Q: How does an antibody grip a mostly helical surface where greasy side chains lie among charged and polar ones? That is the problem posed by this site on a Fido domain-containing protein.

The target: MFDLTWSWGGTFRKSDKNIGCDWTQIAVRLNTLFGNVRWWVDNATLPPDEIAARFHRDLVWIHPFPNGNGRQSRMMADALLRSLGQPAFTWGNGGNLVAANELRSRYLAALRAADQGDYQSLLAFVRS

The starting antibody Fv: VH: EVTLKESGPALVKPTQTLTLTCTFSGFSRGGAYLQIGWIRQPPGKALEWLANITYNDQKRYNPSLKNRLTISKDTSKNQVVLTMTNMDPVDTATYYCARVLFFAFEVWGQGTMVTVSS VL: DIQMTQSPSSLSASVGDRVTITCLASEDIGFLVAWYQQKPGKAPKLLIYALNILESGVPSRFSGSGSGTDYTLTISSLQPEDFATYYCQQGDDTSYTFGGGTKVEIK

The two are predicted to dock like this:
């Protein structure tokens, strides 16, 4: 499970041969994801930061684009927050999340923990 | 099931200020993270965005109209109010309010027609 | 300010035809693109949001695609109820812009 998100690191990903959802299911899974976000927003059941972090993690897993999914998934979470009237995430103070470094290692570990239902590391990271 | 209804005058004279109210319901927890937008459509013409307001009072205006528009909300009444100053016959349109989510207008009111004439 | 140039402004088609409608954005807008259907005398109805996510209850013959500046709505097999005007729309944290509309008429 944790290694599924690692493959988003730098090259084109296609879910047929890589980690992530089947590319033929992308539209259905995105529809479900956006429906979940709508439900959380309409019922105020989660704080805005948690809605956006869950949205980000699920987008990363779905892998909807040929490339740029990491950047696009972060941009989408930031856009959701701004749309809700909240400040965008800082993503480890704007550090490099593509090249191998300690910041990227924390980010990927946080995503792996979120895959298991533990969002504490990711929530801390996105505001760090 | 979110629902929206526009209300306001059907007729406004040139130079007057238009005030429109969007009344919304269908949220199970009052104070939801609601964003409401206003869009207008002149007869036979395209849709034009006017303004949005978020649950925490952040406001966004169409840059070409920003000096004429004010958007506000009253959460206790489940209402969003739009005012547009210095109305002109070219402002004749159907005015809609809509629930905004993911930068799209997901749920629309039925619209209210506003005619600006002497 | 972002411009959305929608084409064509109108088209005539027959039931069963494949219809494509294009929006060209003045700059890269990512995938926050929506499409609306509007019938005379009615409010617009959201069909597609976030590039290619169908709104609940929208038939699968509708699809959205595109990237960068070029975006397309496709109706794979036009049905009698699809004769309407269609609008594209982009939004960001500063503004929202609609295309000029495409009227789809019966041939």
């Amino acid at each position: 499970m944790f290694d599924l998100t690692w493959s988003w690191g730098g090259t084109f990903r296609k879910s047929d041969k890589n980690i992530g959802c089947d590319w033929t299911q992308i539209a259905v899974r995105l529809n479900t994801l956006f429906g979940n976000v709508r439900w959380w927003v309409d019922n105020a059941t989660l704080p805005p930061d948690e809605i956006a972090a869950r949205f980000h993690r699920d987008l990363v897993w779905i892998h909807p684009f040929p490339n740029g999914n990491g950047r696009q998934s972060r941009m989408m979470a930031d856009a959701l927050l701004r749309s809700l009237g909240q400040p965008a995430f800082t993503w480890g103070n704007g550090g490099n999340l593509v090249a191998a470094n300690e910041l990227r290692s924390r980010y990927l570990a946080a995503l792996r923990a979120a895959d298991q239902g533990d969002y504490q590391s990711l929530l801390a990271f996105v505001r760090s | 099931e979110v629902t929206l209804k526009e209300s306001g005058p059907a007729l406004v004279k040139p130079t007057q200020t238009l005030t429109l109210t969007c009344t919304f319901s269908g949220f199970s927890r009052g104070g939801a993270y609601l964003q409401i937008g206003w869009i207008r459509q002149p007869p036979g013409k395209a849709l034009e965005w006017l303004a949005n307001i978020t649950y925490n009072d952040q406001k966004r205006y169409n840059p070409s109209l920003k000096n004429r528009l004010t958007i506000s909300k009253d959460t206790s009444k489940n209402q969003v109010v739009l005012t547009m100053t210095n109305m002109d016959p070219v402002d004749t349109a159907t005015y809609y309010c809509a629930r905004v989510l993911f930068f799209a207008f997901e749920v629309w009111g039925q619209g209210t027609m506003v005619t600006v004439s002497s | 300010d972002i411009q959305m140039t929608q084409s064509p402004s109108s088209l005539s088609a027959s039931v069963g035809d494949r219809v494509t409608i294009t929006c060209l954005a003045s700059e890269d807008i990512g995938f926050l693109v929506a499409w609306y259907q509007q019938k005379p005398g009615k409010a617009p109805k959201l069909l597609i949001y976030a590039l290619n996510i169908l709104e609940s209850g929208v038939p699968s013959r509708f699809s959205g695609s595109g990237s960068g500046t070029d975006y397309t709505l496709t109706i794979s097999s036009l049905q009698p109820e699809d004769f309407a005007t269609y609008y594209c729309q982009q939004g960001d944290d500063t503004s929202y812009t609609f295309g000029g509309g495409t009227k789809v008429e019966i041939k």

A: Single edits let us compare each candidate with the baseline, the best design so far. Every structure here is modelled, and every effect on binding is computed rather than measured. Numbering is sequential along each chain, not an antibody scheme. Antibody residues carry VH or VL, and unprefixed residues are the target's.

Q: VH Y55, in CDR-H2, rests against L84 and hydrogen-bonds to Q86. How would VH Y55→V change the interaction?

A: It likely wouldn't, by prediction, so the baseline stays. Valine makes no steady contact, suggesting that the tyrosine's contacts are dispensable.

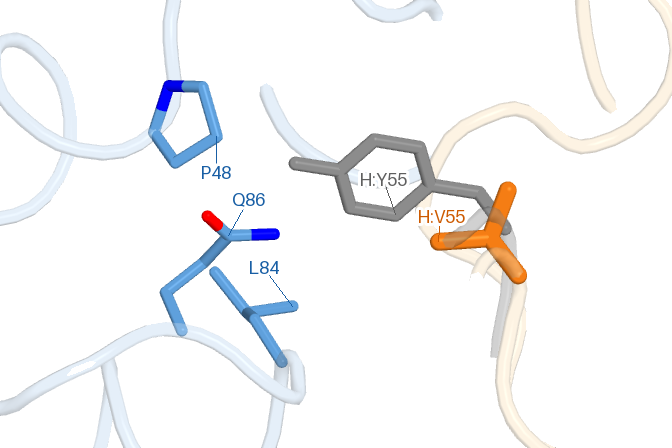
VH Y55→V, with the old side chain gray, the new one orange, and target residues P48, L84 and Q86 blue. Dashes in these pictures mark polar contacts in a single prediction; the discussion ignores those that don't recur across predictions.

Q: VH Y33, in CDR-H1, nestles among V41, A44, P48 and I51 and hydrogen-bonds to the L46 backbone. Would VH Y33→D be an upgrade?

A: No, a severe predicted downgrade. No reliable bound arrangement emerges, probably because a short, charged side chain suits this nonpolar patch poorly.

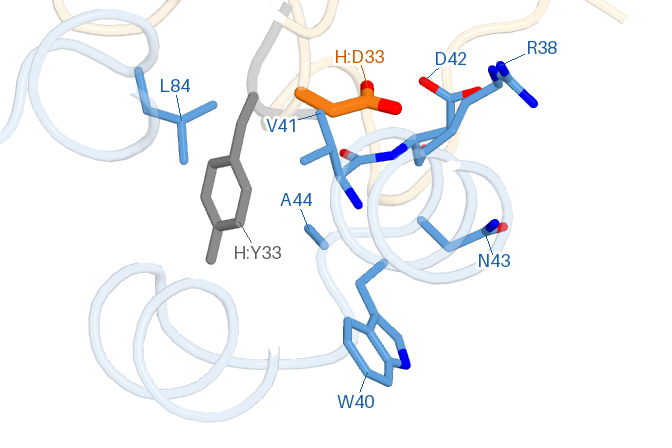
VH Y33→D laid onto the baseline's pose, near V41, D42 and A44.

Q: VH R29, in CDR-H1, hydrogen-bonds to the N43 backbone. Is binding stronger or weaker with VH R29→L?

A: Neither; it is predicted to be about equal. Leucine finds no lasting partner, but the antibody shifts and gains contacts with R38, L80 and L84, which may compensate.

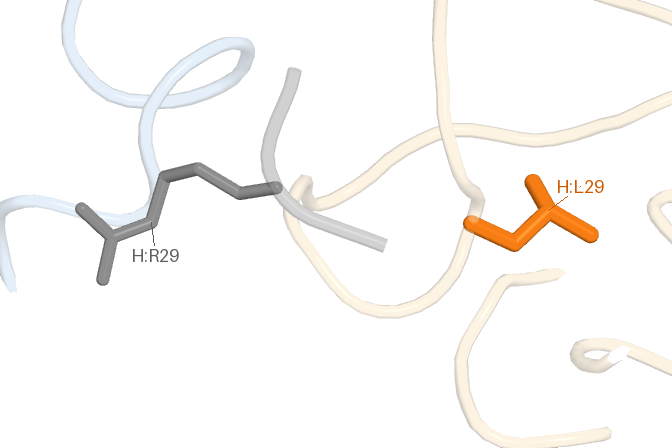
VH R29→L, with the old binder laid onto the new pose.

Q: VH N56, in CDR-H2, touches G85 and hydrogen-bonds to its backbone. In which direction does VH N56→H push binding?

A: Nowhere; predicted binding stays put. Histidine still touches G85 and bonds to Q86 instead, apparently an even trade.

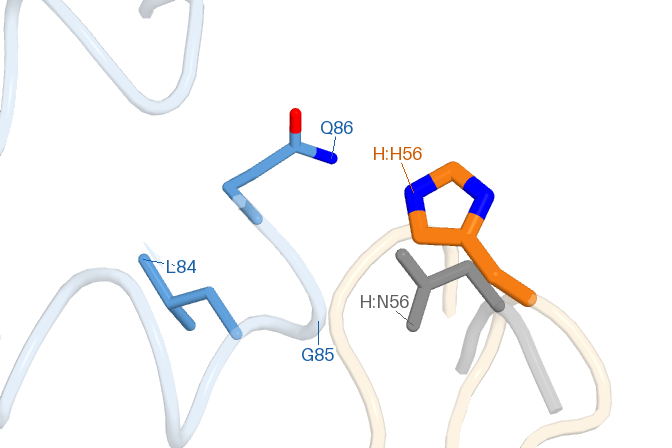
VH N56→H beside L84, G85 and Q86.

Q: VH F102, in CDR-H3, sits against F34, V37, F55 and L80. Does VH F102→Y strengthen or weaken the complex?

A: Neither, as modelled. Tyrosine exchanges V37 for A79 and hydrogen-bonds to the M76 backbone. That bond may only repay the cost of taking a hydroxyl out of water.

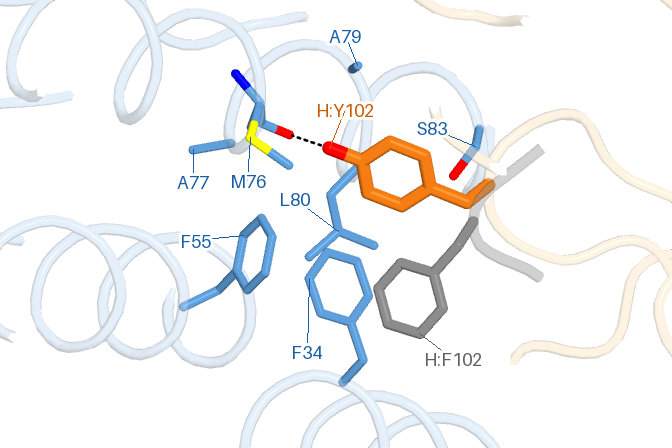
VH F102→Y among F34, F55, M76, A79 and L80.

Q: Next door, VH L101 leans on R38 and V41. What's VH L101→Q likely to do to binding?

A: Diminish it, the predictions say. Glutamine only grazes R38, V41 and D42, the antibody shifts, and VL D93 loses its salt bridge to R82. The position seems to need nonpolar packing that an amide cannot supply.

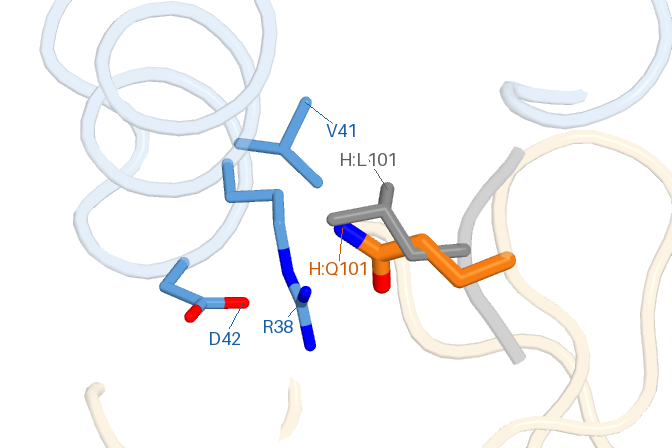
VH L101→Q near R38, V41 and D42.

Q: VL F31, in CDR-L1, contacts M76. How would VL F31→A change the interaction?

A: Little change is expected. Alanine has no stable contact with the target, so the ring probably contributes little.

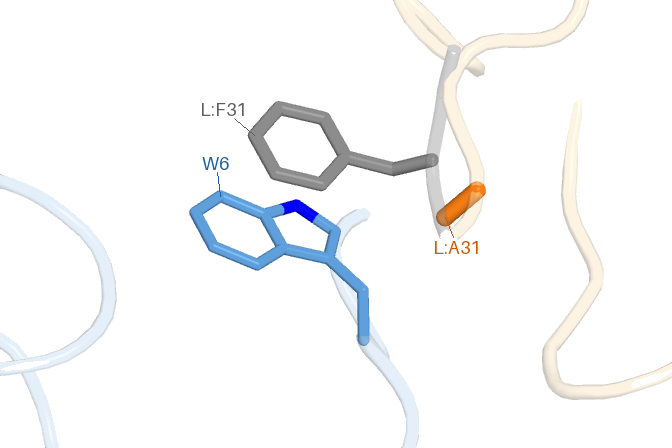
VL F31→A near W6, with the old binder laid onto the new pose.

Q: VL I53, in CDR-L2, lies against L30 and F34. Suppose someone swaps in VL I53→S. Is that an upgrade?

A: No, more of a wash in the predictions. Serine just brushes N31 and F34. The antibody shifts and loses the R82 salt bridge, perhaps offset by new CDR-H3 packing on R38 and L80.

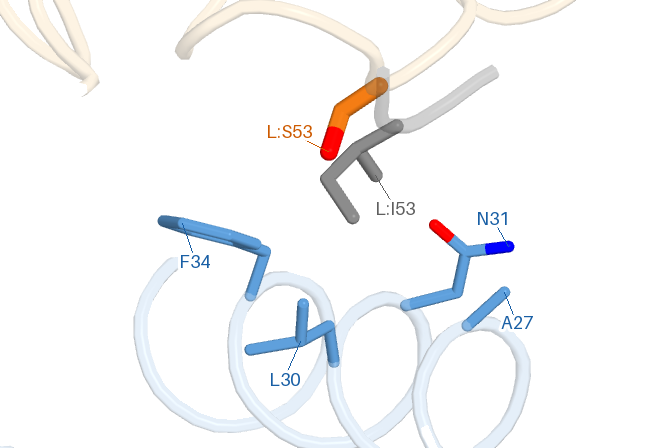
VL I53→S near L30, N31 and F34.

Q: Pick the word for VL I53→V, which trims that same side chain less: stronger or weaker?

A: Neither; computed binding is about equal. Valine rests on N31 and F34. Since serine is tolerated too, this position looks permissive.

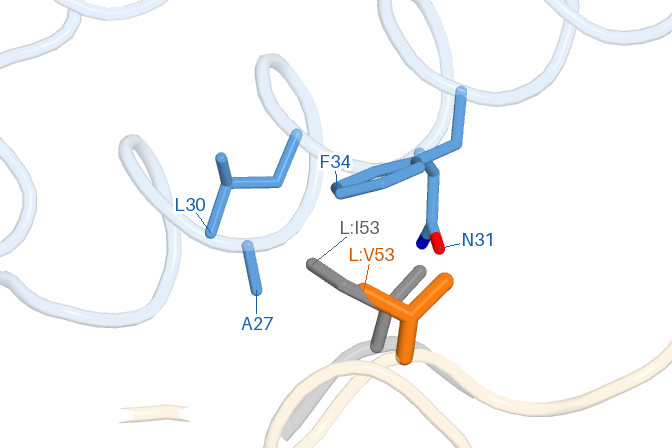
VL I53→V beside L30, N31 and F34.

Q: VH A32, in CDR-H1, hardly reaches V41 and A44. Which way does VH A32→Y push binding?

A: Nowhere, as modelled. Tyrosine settles against A44, but the pose shifts and VH Y33 loses I51, so gains and losses may cancel.

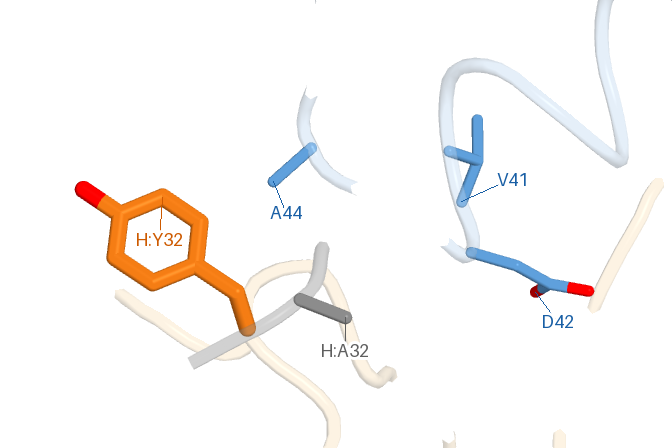
VH A32→Y near V41, D42 and A44.

Q: Return to VH Y33, whose ring spans V41, A44, P48 and I51. Does VH Y33→T strengthen or weaken the complex?

A: It is predicted to weaken it. Threonine hydrogen-bonds to the V41 backbone but gives up the packing and the L46 bond. It is probably too short to cover the patch.

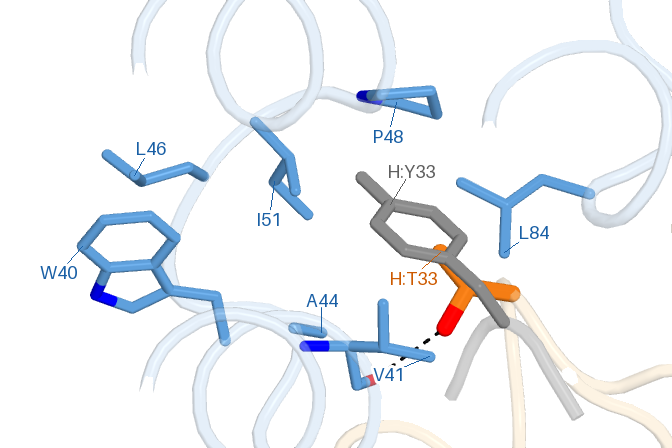
VH Y33→T among V41, A44, L46, P48 and I51.

Q: What's VH F102→I likely to do, removing the ring that meets F34, V37, F55 and L80?

A: Likely nothing to predicted binding. In a shifted pose, isoleucine contacts F34, V37 and R38. A nonpolar side chain apparently serves here without being aromatic.

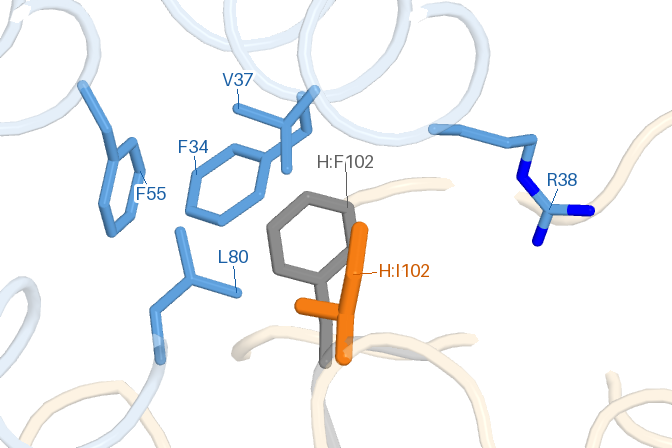
VH F102→I among F34, V37, R38, F55 and L80.

Q: How would VH F102→D, facing that same cluster, change the interaction?

A: It would weaken it greatly, by prediction, and no dependable pose is found. Since tyrosine and isoleucine both serve, the likely trouble is burying a charge among greasy residues.

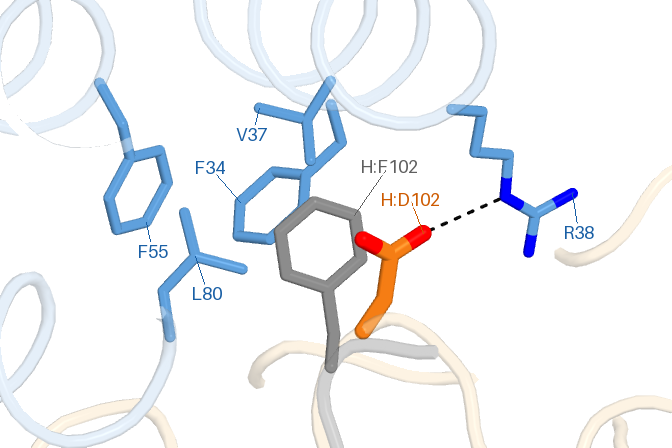
VH F102→D with F34, V37, R38, F55 and L80.

Q: VH F103, in CDR-H3, touches A79 and S83. Would VH F103→N be an upgrade?

A: No, a predicted wash. Asparagine hydrogen-bonds to S83 through both its backbone and its side chain, plausibly making up for the lost packing. The starting design is still the baseline.

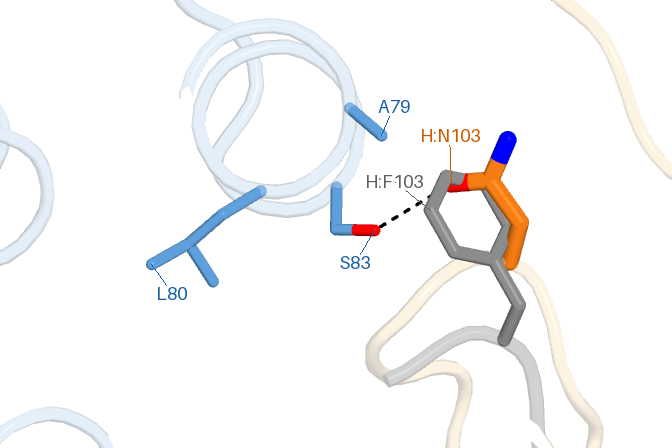
VH F103→N beside A79, L80 and S83.

Q: VH E106, in CDR-H3, lies against R38 and forms a salt bridge with it. Is binding stronger or weaker with VH E106→A?

A: Stronger, as computed, and this candidate becomes the baseline. Alanine scarcely meets R38, while VH R29 gains contact with A44 and VH F103 loses A79. These contacts don't explain the gain, though exposed salt bridges often contribute less than they appear to.

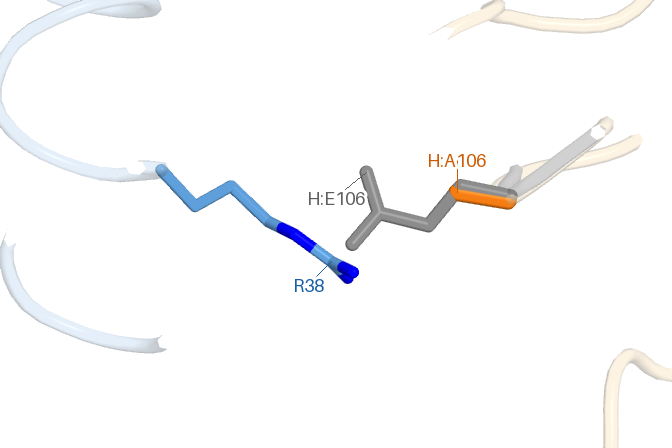
VH E106→A near R38, with the old binder laid onto the new pose.

Q: In this baseline, VH Y33 still covers V41, A44, P48 and I51 and bonds to the L46 backbone. In which direction does VH Y33→H push binding?

A: Downward in the predictions, so the edit is dropped. Histidine keeps the bond and most of the packing but misses I51. As with aspartate and threonine, a smaller, more polar side chain seems to fit less well.

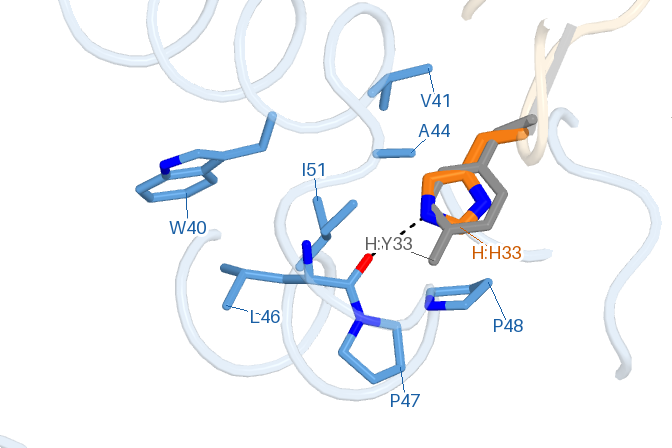
VH Y33→H among V41, A44, L46, P48 and I51.

Q: VH L101, in CDR-H3, now rests on R38 alone. Does VH L101→F strengthen or weaken the complex?

A: It strengthens the modelled complex, and the edit is kept. Phenylalanine reaches V37 as well as R38, and VH F102 gains A79, although the loop's backbone loses its hydrogen bonds to S83. Given glutamine's poorer showing, a broader nonpolar surface is the likely benefit.

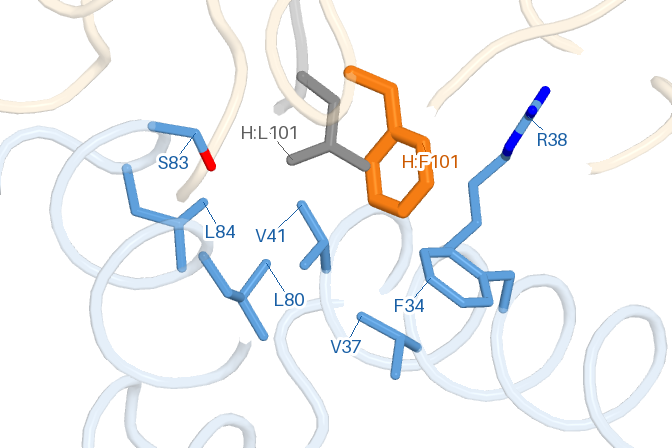
VH L101→F near F34, V37, R38 and V41.

Q: Which design comes out best overall?

A: The one carrying VH E106→A and VH L101→F. It is predicted to bind far better than the start, and its interface is modelled with confidence.

Its sequence: VH: EVTLKESGPALVKPTQTLTLTCTFSGFSRGGAYLQIGWIRQPPGKALEWLANITYNDQKRYNPSLKNRLTISKDTSKNQVVLTMTNMDPVDTATYYCARVFFFAFAVWGQGTMVTVSS VL: DIQMTQSPSSLSASVGDRVTITCLASEDIGFLVAWYQQKPGKAPKLLIYALNILESGVPSRFSGSGSGTDYTLTISSLQPEDFATYYCQQGDDTSYTFGGGTKVEIK

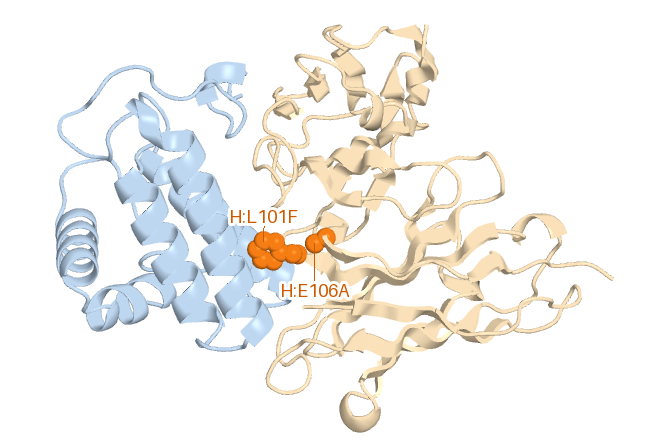
The whole final complex, with the target pale blue, the binder pale orange, and the side chains from VH E106→A and VH L101→F as orange spheres.

Q: So what does this target want from a binder?

A: The predictions favor nonpolar packing from VH positions 33, 101 and 102. At VH 33 they prefer tyrosine, which covers V41, A44, P48 and I51 while bonding to the L46 backbone. At VH 101 they prefer phenylalanine, against V37 and R38. At VH 102, facing F34 and its neighbors, phenylalanine, tyrosine and isoleucine do about equally well.

They also favor alanine over glutamate at VH 106, while salt bridges remain from VH R99 to D42, VL E55 to R38 and VL D93 to R82, none tested by editing those residues. VH 29, 32, 55, 56 and 103 and VL 31 and 53 tolerate the single edits tried. The things to avoid are smaller polar side chains at VH 33, glutamine at VH 101 and, above all, aspartate at VH 33 or VH 102.